# Reshaping a nanobody against a germin-like protein

Our target is a germin-like protein from land plants: MALLQYPPGTVNPPHTHPRGTELLFIIEGTLEVGLVDTTNKLFTNVLYKGDIFAFPKGLVHFQINNDKYQTVTALAAFSSSNAGLVRLPNTLFNSSAPISDEVLEISFGVSGDVVKALRAQFA

Our starting binder is a nanobody: QVQLVESGGGLVRTGGSLRLSCAASGSINSDYTMKWYRQAPGLQREWIATISSFGFVGYASSVEGRFTGSRENEETVYLYLNNLEPEDTAVYYCEVKHIFRFESYWGQGTQVTVSS

Predicted structure:
Amino acid sequence: MALLQYPPGTVNPPHTHPRGTELLFIIEGTLEVGLVDTTNKLFTNVLYKGDIFAFPKGLVHFQINNDKYQTVTALAAFSSSNAGLVRLPNTLFNSSAPISDEVLEISFGVSGDVVKALRAQFA
Amino acid sequence: QVQLVESGGGLVRTGGSLRLSCAASGSINSDYTMKWYRQAPGLQREWIATISSFGFVGYASSVEGRFTGSRENEETVYLYLNNLEPEDTAVYYCEVKHIFRFESYWGQGTQVTVSS
């Protein structure tokens, strides 16, 4: 298990745990969470103190603390000691050998200027 | 399907006490969390307590110290309302929420009215 803290106004951006399901228990504060399933359907929930929520293995999910002042404290348990982490913005725009501009431009339907701007956020 | 029935609401004077209950009809088990909300006229629904299947009870700051939640069994929870104030006047709702599935059920609510 891990003790997690989400400072005020922060986002844990869209990510996956490829090899483990995550169970999250809220100790203090209020946390908004989201999950996208394999049909691209978004599920969101507001978790209060005492709530439990499961993020199924491999699915894209995120958390946001919308409170301006209070840190959220939670416990996380994973079904694997090696659940893994794929943080999507970093993987797409800051991989060690970059994904080509052509692939990103076509994949997102955007210009090279937009791709350059996105990469710059992670440099 | 799960159906929820809240009961125990009524009219009480300031400083009084009530016990609300929420009973689920249908199969629920320890994979469900039971929660209390309230809604005053013209306001948004407000979370007030979460009662987990393993005995943890979380409270909103507005009611902590005055309200006590408990779980009698997997299908029934109580909310003890003490030192009631006119601001506690609302319809009180129970929600049953599944930990692992996107599955939630609501009762129709029970009215609590606190007179001065």

The site is a set of target strands and their adjoining loops. It offers hydrophobic side chains, including Phe25, Ile52 and Phe53, beside a more polar stretch running from Tyr48 through Lys49 and Gly50 to Asp51. The nanobody meets it with its three CDR loops and the framework residue Trp47. Residues are numbered sequentially along each chain, not by an antibody scheme.

None of these binders has been made or tested, so every structure and outcome we will see is computed. Each mutant is compared with the parent sequence, meaning the best design up to that point.

## 1. G58I

We begin in CDR2, where the binder's Gly58 only grazes the target's Lys49. Replace it with isoleucine, and the mutant is less likely to bind, by the model. It has no reliable placement on the target. Perhaps a branched side chain crowds this spot, or the backbone needs glycine's freedom. We keep the starting sequence.

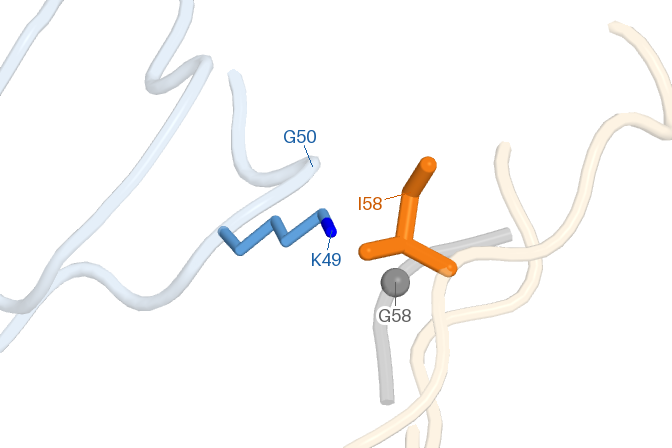
G58I beside target Lys49 and Gly50, with the old side chain gray, the new one orange and the target's residues blue. Dashes in these pictures mark polar contacts in a single prediction; some don't hold up in repeat predictions, and the text doesn't count them.

## 2. T50Q

The binder's Thr50, also in CDR2, rests against the target's Gly50 and Asp51. With glutamine here, predicted affinity decreases. The model cannot settle on a binding mode, so we have no new contacts to read. Threonine is compact, and a longer side chain may not fit so close to the target's backbone. Thr50 stays.

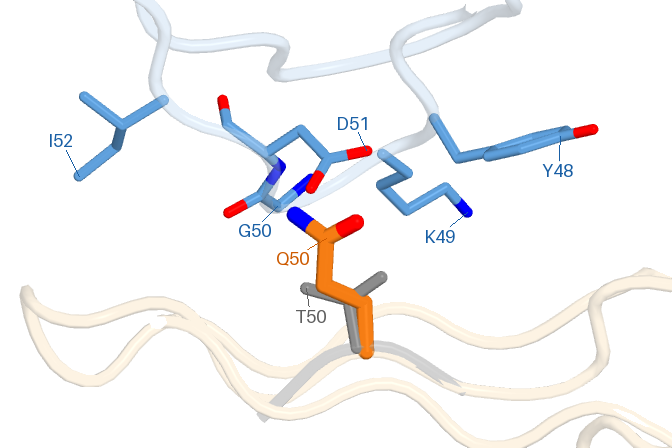
T50Q, with the mutant laid onto the parent's pose, near target residues Tyr48 to Ile52.

## 3. S52Q

Now we put glutamine at a nearby CDR2 position, where the binder's Ser52 just brushes the target's Gly50. The result is a large predicted gain. Gln52 forms a hydrogen bond to the backbone of target Gly50 and lies against target Ile52. Its extra length probably spans a gap that serine leaves open, bringing an amide to a ready partner. This mutant becomes the parent sequence.

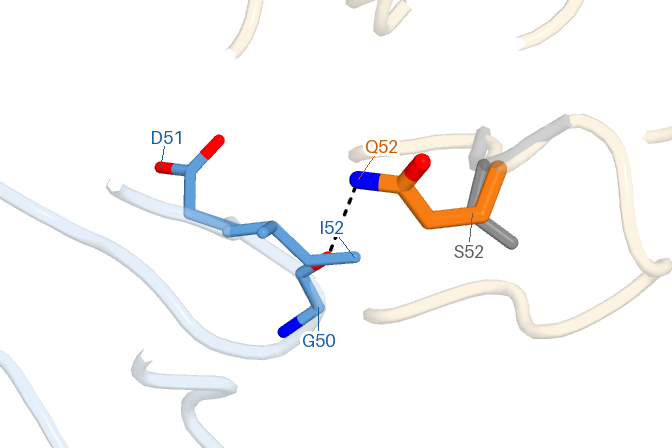
S52Q with target Gly50, Asp51 and Ile52.

## 4. K35R

The binder's Lys35, in CDR1, touches the target's Asp51 and makes a salt bridge with it. Arginine keeps the positive charge, and the modelled interface deteriorates.

Arg35 retains the salt bridge, hydrogen-bonds to the backbone of target Val46 and contacts target Tyr48. But look at the neighbours: the binder's Thr50 loses a hydrogen bond to the target's Lys49 backbone, and the binder's Lys97 loses its own salt bridge with Asp51. The bulkier group seems to disturb more than it adds, so we keep lysine.

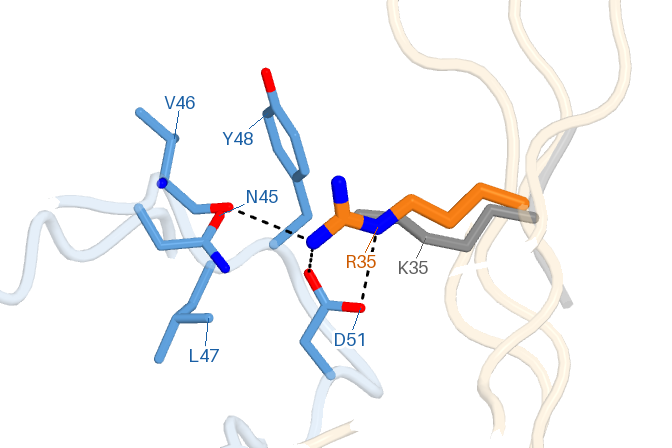
K35R among target Asn45, Val46, Leu47, Tyr48 and Asp51.

## 5. Q52P

We return to the binder's Gln52, which bonds to the target's Gly50 backbone and touches its Ile52. Proline here makes the mutant much less likely to bind, by the model, and no dependable complex emerges. Proline cannot donate that hydrogen bond, and its ring may also distort CDR2. The parent sequence keeps glutamine.

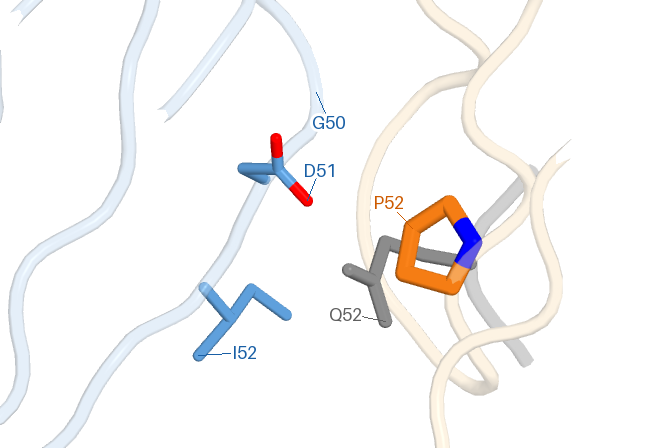
Q52P with target Gly50, Asp51 and Ile52.

## 6. F54V

The binder's Phe54, in CDR2, lies across the target's Phe25 and Ile52. Valine is also hydrophobic, but smaller. Predicted affinity decreases sharply. Val54 holds no consistent contact with the target, while the binder's Phe56 loses target Lys49 and its Phe100 loses target Leu23. This position apparently needs enough reach to cover the hydrophobic patch, and we retain Phe54.

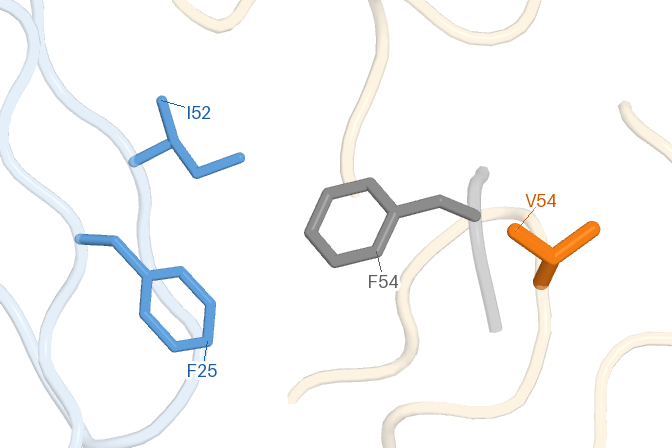
F54V beside target Phe25 and Ile52.

## 7. T33I

In CDR1, the binder's Thr33 makes only glancing contact with the target's Asp51. Substituting isoleucine brings a large predicted loss, and the model finds no convincing way to dock the mutant. So slight a contact does not explain this, although extra hydrocarbon beside a charged carboxylate could be unfavourable. Thr33 remains.

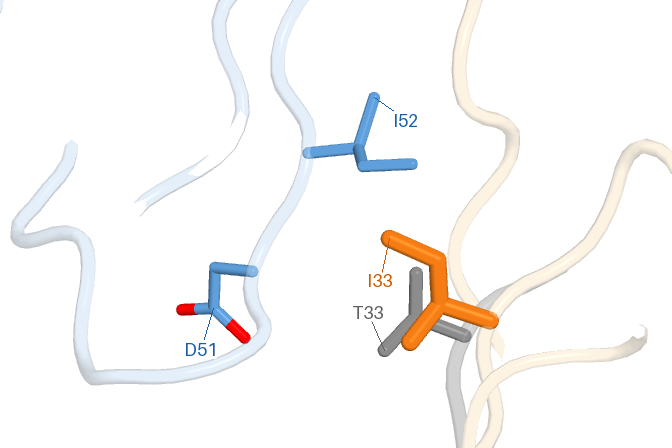
T33I near target Asp51 and Ile52.

## 8. F56Y

The binder's Phe56, in CDR2, sits against the target's Phe25, Lys49 and Gly50. Tyrosine adds a hydroxyl to the ring, and predicted affinity is essentially unchanged. Tyr56 still meets Phe25 and Gly50, though no longer Lys49. The ring seems to do the work, with the hydroxyl merely tolerated. The parent sequence stands.

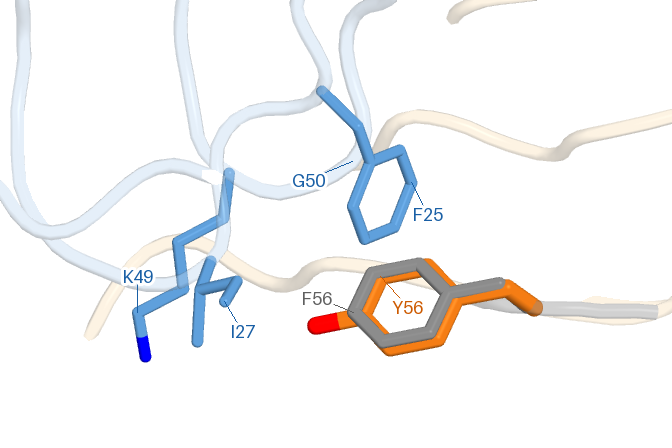
F56Y with target Phe25, Ile27, Lys49 and Gly50.

## 9. G58W

Back at the binder's Gly58, with its faint contact to target Lys49, we try tryptophan. The modelled interface deteriorates.

Trp58 reaches target Phe25, Lys49 and Gly50, and the backbone of the binder's Tyr59 gains a hydrogen bond to Lys49. However, the binder's Phe54 and Phe56 both lose Phe25, and its Thr50 no longer rests on target Asp51. The new ring appears to displace established contacts. As with isoleucine, bulk seems unwelcome here, and glycine stays.

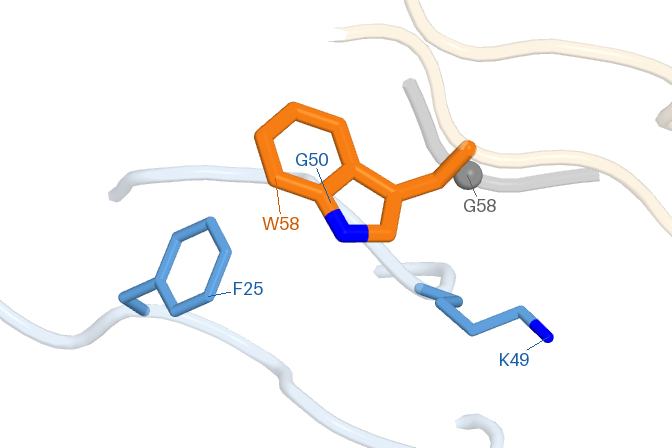
G58W against target Phe25, Lys49 and Gly50.

## 10. Y59W

Next along CDR2, the binder's Tyr59 only skims the target's Lys49. With tryptophan, the mutant is about as likely to bind, by the model. Trp59 has no persistent target contact. Elsewhere, the binder's Val57 picks up target Gly50 and its Ile99 picks up target Phe53, while its Phe54 and Phe56 let go of target Phe25, and Phe54 of target Ile52 too. These shifts may roughly cancel. We keep Tyr59.

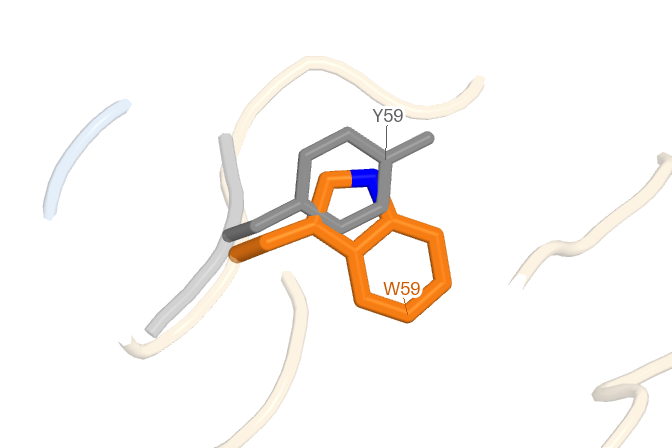
Y59W, with no target residue close enough to be drawn.

## 11. F102G

We move to CDR3, where the binder's Phe102 nestles against the target's Leu35, Phe43 and Phe53. Removing the side chain gives a predicted loss. Gly102 makes no lasting contact, which presumably leaves that surface uncovered, and it may also loosen the loop. We do not carry this substitution forward.

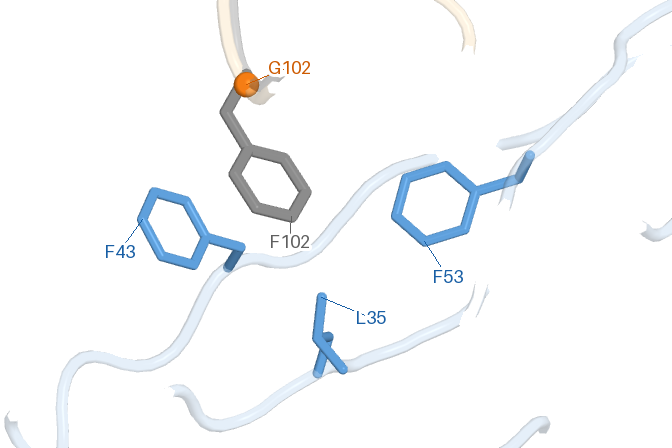
F102G beside target Leu35, Phe43 and Phe53.

## 12. K97F

The binder's Lys97, in CDR3, forms a salt bridge with the target's Asp51. We exchange it for an uncharged phenylalanine, and predicted affinity increases.

Phe97 lies against target Phe53. The binder's Phe102 gains contact with target Pro56, while its Trp47 loses target Lys49. Since the binder's Lys35 already pairs with Asp51, another positive charge may be worth less than an aromatic contact. The parent sequence now carries S52Q+K97F.

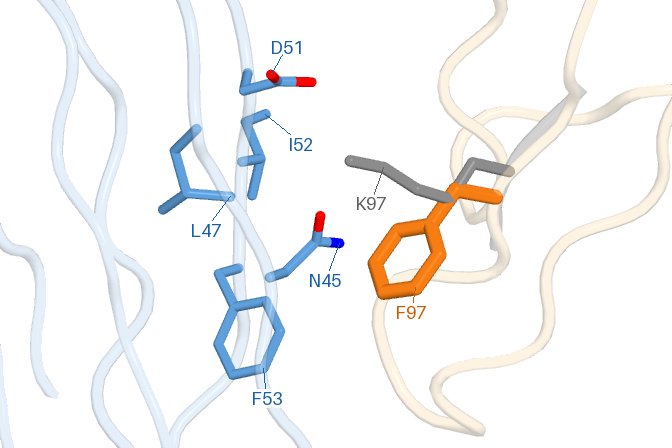
K97F with target Asn45, Leu47, Asp51, Ile52 and Phe53.

## 13. F97L

The binder's Phe97 now touches the target's Phe53, and we substitute leucine. The modelled interface deteriorates badly. Leu97 misses Phe53 and only grazes target Asn45. The binder's Lys35 also loses close packing with target Asp51, and its Phe102 loses target Pro56. Leucine probably lacks the reach and flat face of the ring, so Phe97 stays.

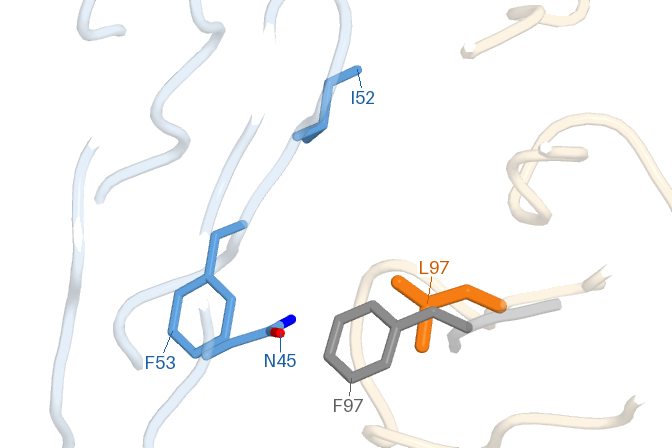
F97L near target Asn45, Ile52 and Phe53.

## 14. F54D

In the current parent sequence, the binder's Phe54 rests on the target's Ile52. Aspartate in its place produces a steep predicted loss, with no trustworthy arrangement of the two proteins. A short, charged side chain would be costly to bury against this greasy patch. Together with valine, it suggests that both size and hydrophobicity matter. We keep Phe54.

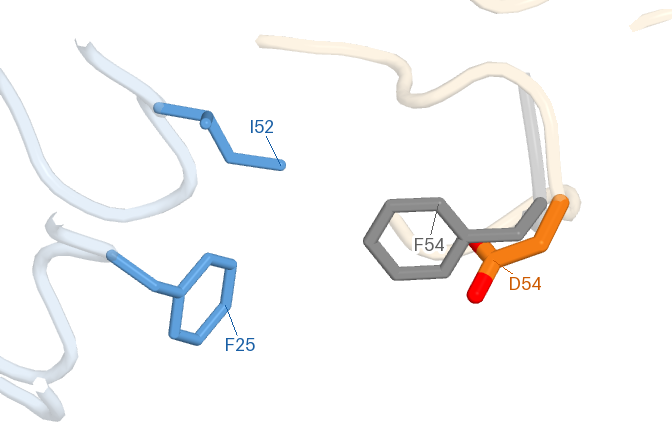
F54D beside target Phe25 and Ile52.

## 15. T50I

The binder's Thr50 still lies against the target's Gly50 and Asp51. Isoleucine keeps its branched shape but drops the hydroxyl. By the model, this mutant is far less likely to bind.

Ile50 touches the same target residues, so the contacts alone do not explain the result. Glutamine also fared poorly here, which suggests a need for something both small and polar beside Asp51. Threonine remains.

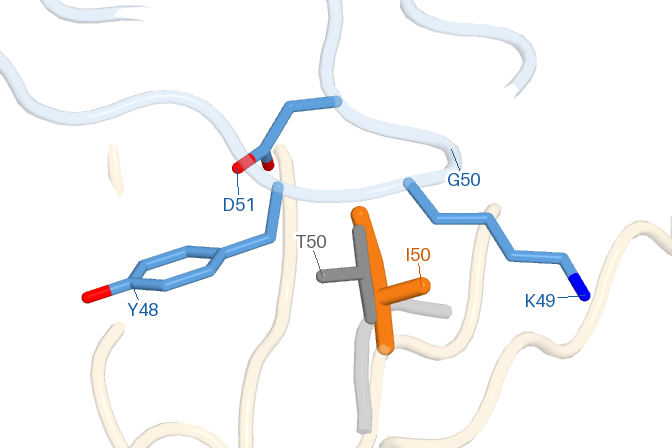
T50I with target Tyr48, Lys49, Gly50 and Asp51.

## 16. F97M

We return to the binder's Phe97 and its contact with target Phe53, this time with methionine. Predicted affinity decreases steeply. Met97 does reach Phe53, and target Asn45 as well, so simply touching that residue is not enough. With leucine and methionine both falling short, the likely advantage is a rigid aromatic ring meeting another ring. The parent sequence is unchanged.

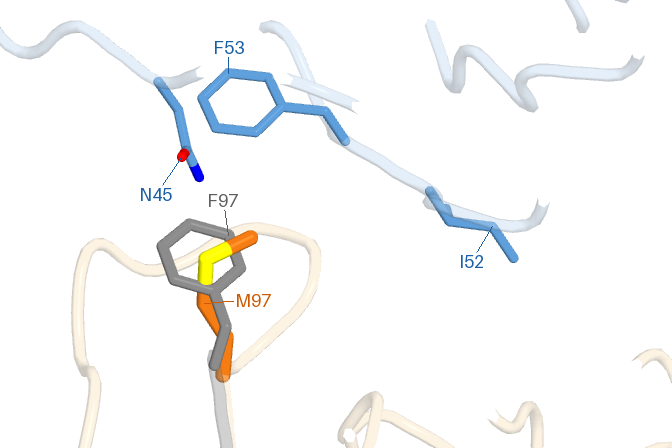
F97M near target Asn45, Ile52 and Phe53.

## 17. F56R

The binder's Phe56 contacts the target's Phe25, Lys49 and Gly50, and now we substitute arginine. We see a large predicted loss, and the mutant's position on the target becomes uncertain. Arginine removes the ring that tyrosine preserved and could bring positive charge close to Lys49. Either might account for the loss, and Phe56 stays.

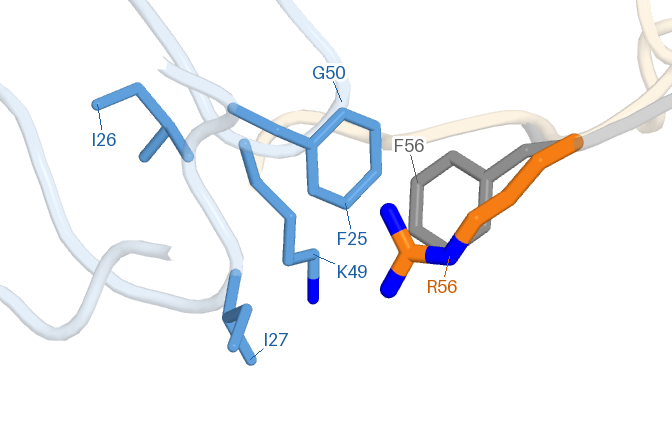
F56R with target Phe25, Ile26, Ile27, Lys49 and Gly50.

## 18. F102H

The binder's Phe102 now touches the target's Leu35, Phe43, Phe53, Ala54 and Pro56. Change it to histidine, and the modelled interface improves.

His102 gives up Leu35 and Phe43, stays against Phe53 and Pro56, and forms a hydrogen bond to the backbone of target Ala54. Unlike glycine, histidine preserves a ring, and its polar nitrogen probably more than repays the lost hydrophobic contact. We carry this substitution forward.

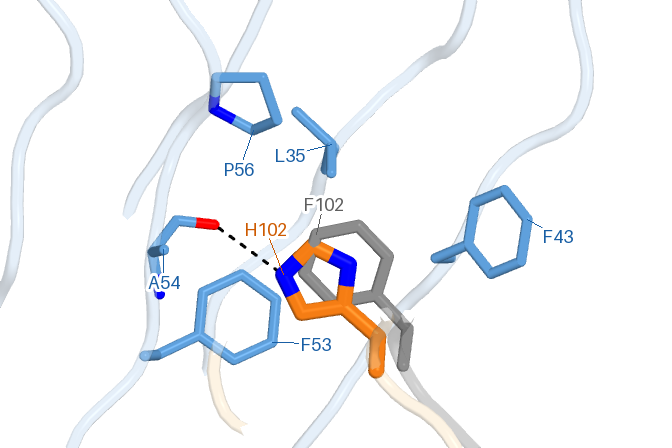
F102H among target Leu35, Phe43, Phe53, Ala54 and Pro56.

## The resulting design

The best design overall carries S52Q+K97F+F102H. It is far more likely to bind than the starting nanobody, by the model, and its interface is predicted with confidence.

Here is its sequence: QVQLVESGGGLVRTGGSLRLSCAASGSINSDYTMKWYRQAPGLQREWIATIQSFGFVGYASSVEGRFTGSRENEETVYLYLNNLEPEDTAVYYCEVFHIFRHESYWGQGTQVTVSS

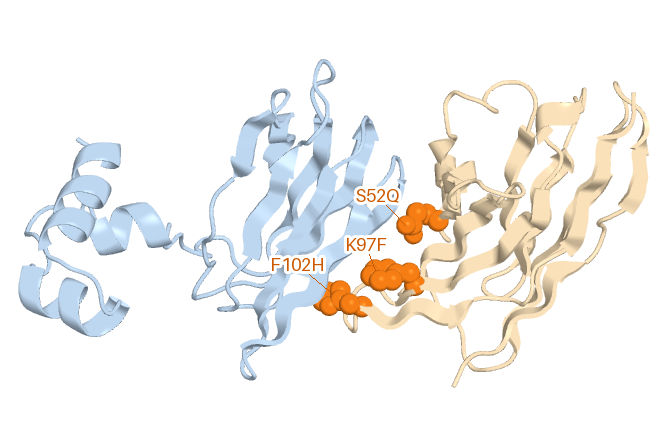
The whole final complex, with the target pale blue, the binder pale orange and the side chains that differ from the start as orange spheres.

## What this target wants from a binder

So what do the predictions favour? First, aromatic rings over the hydrophobic surface. The binder's Phe54 covers target Phe25 and Ile52, position 56 takes phenylalanine or tyrosine beside target Phe25, and Phe97 meets target Phe53. The binder's Trp47, Ile99 and Phe100 add contacts with target Tyr48, Ile52, Ala54 and Leu23, although we have not varied those positions.

Second, they favour polar side chains that reach the target's backbone. The binder's Gln52 bonds to target Gly50, and its His102 bonds to target Ala54 while keeping a ring against target Phe53 and Pro56.

Third, they favour a close polar fit around the target's Asp51, with the binder's Lys35 supplying a salt bridge and its Thr50 a hydrogen bond.

The predictions argue against larger side chains at binder positions 33, 35, 50 and 58, proline at 52, and non-aromatic replacements for the rings at 54, 56, 97 and 102. And when a substitution makes new contacts, check what its neighbours give up, because in these models that can outweigh the addition.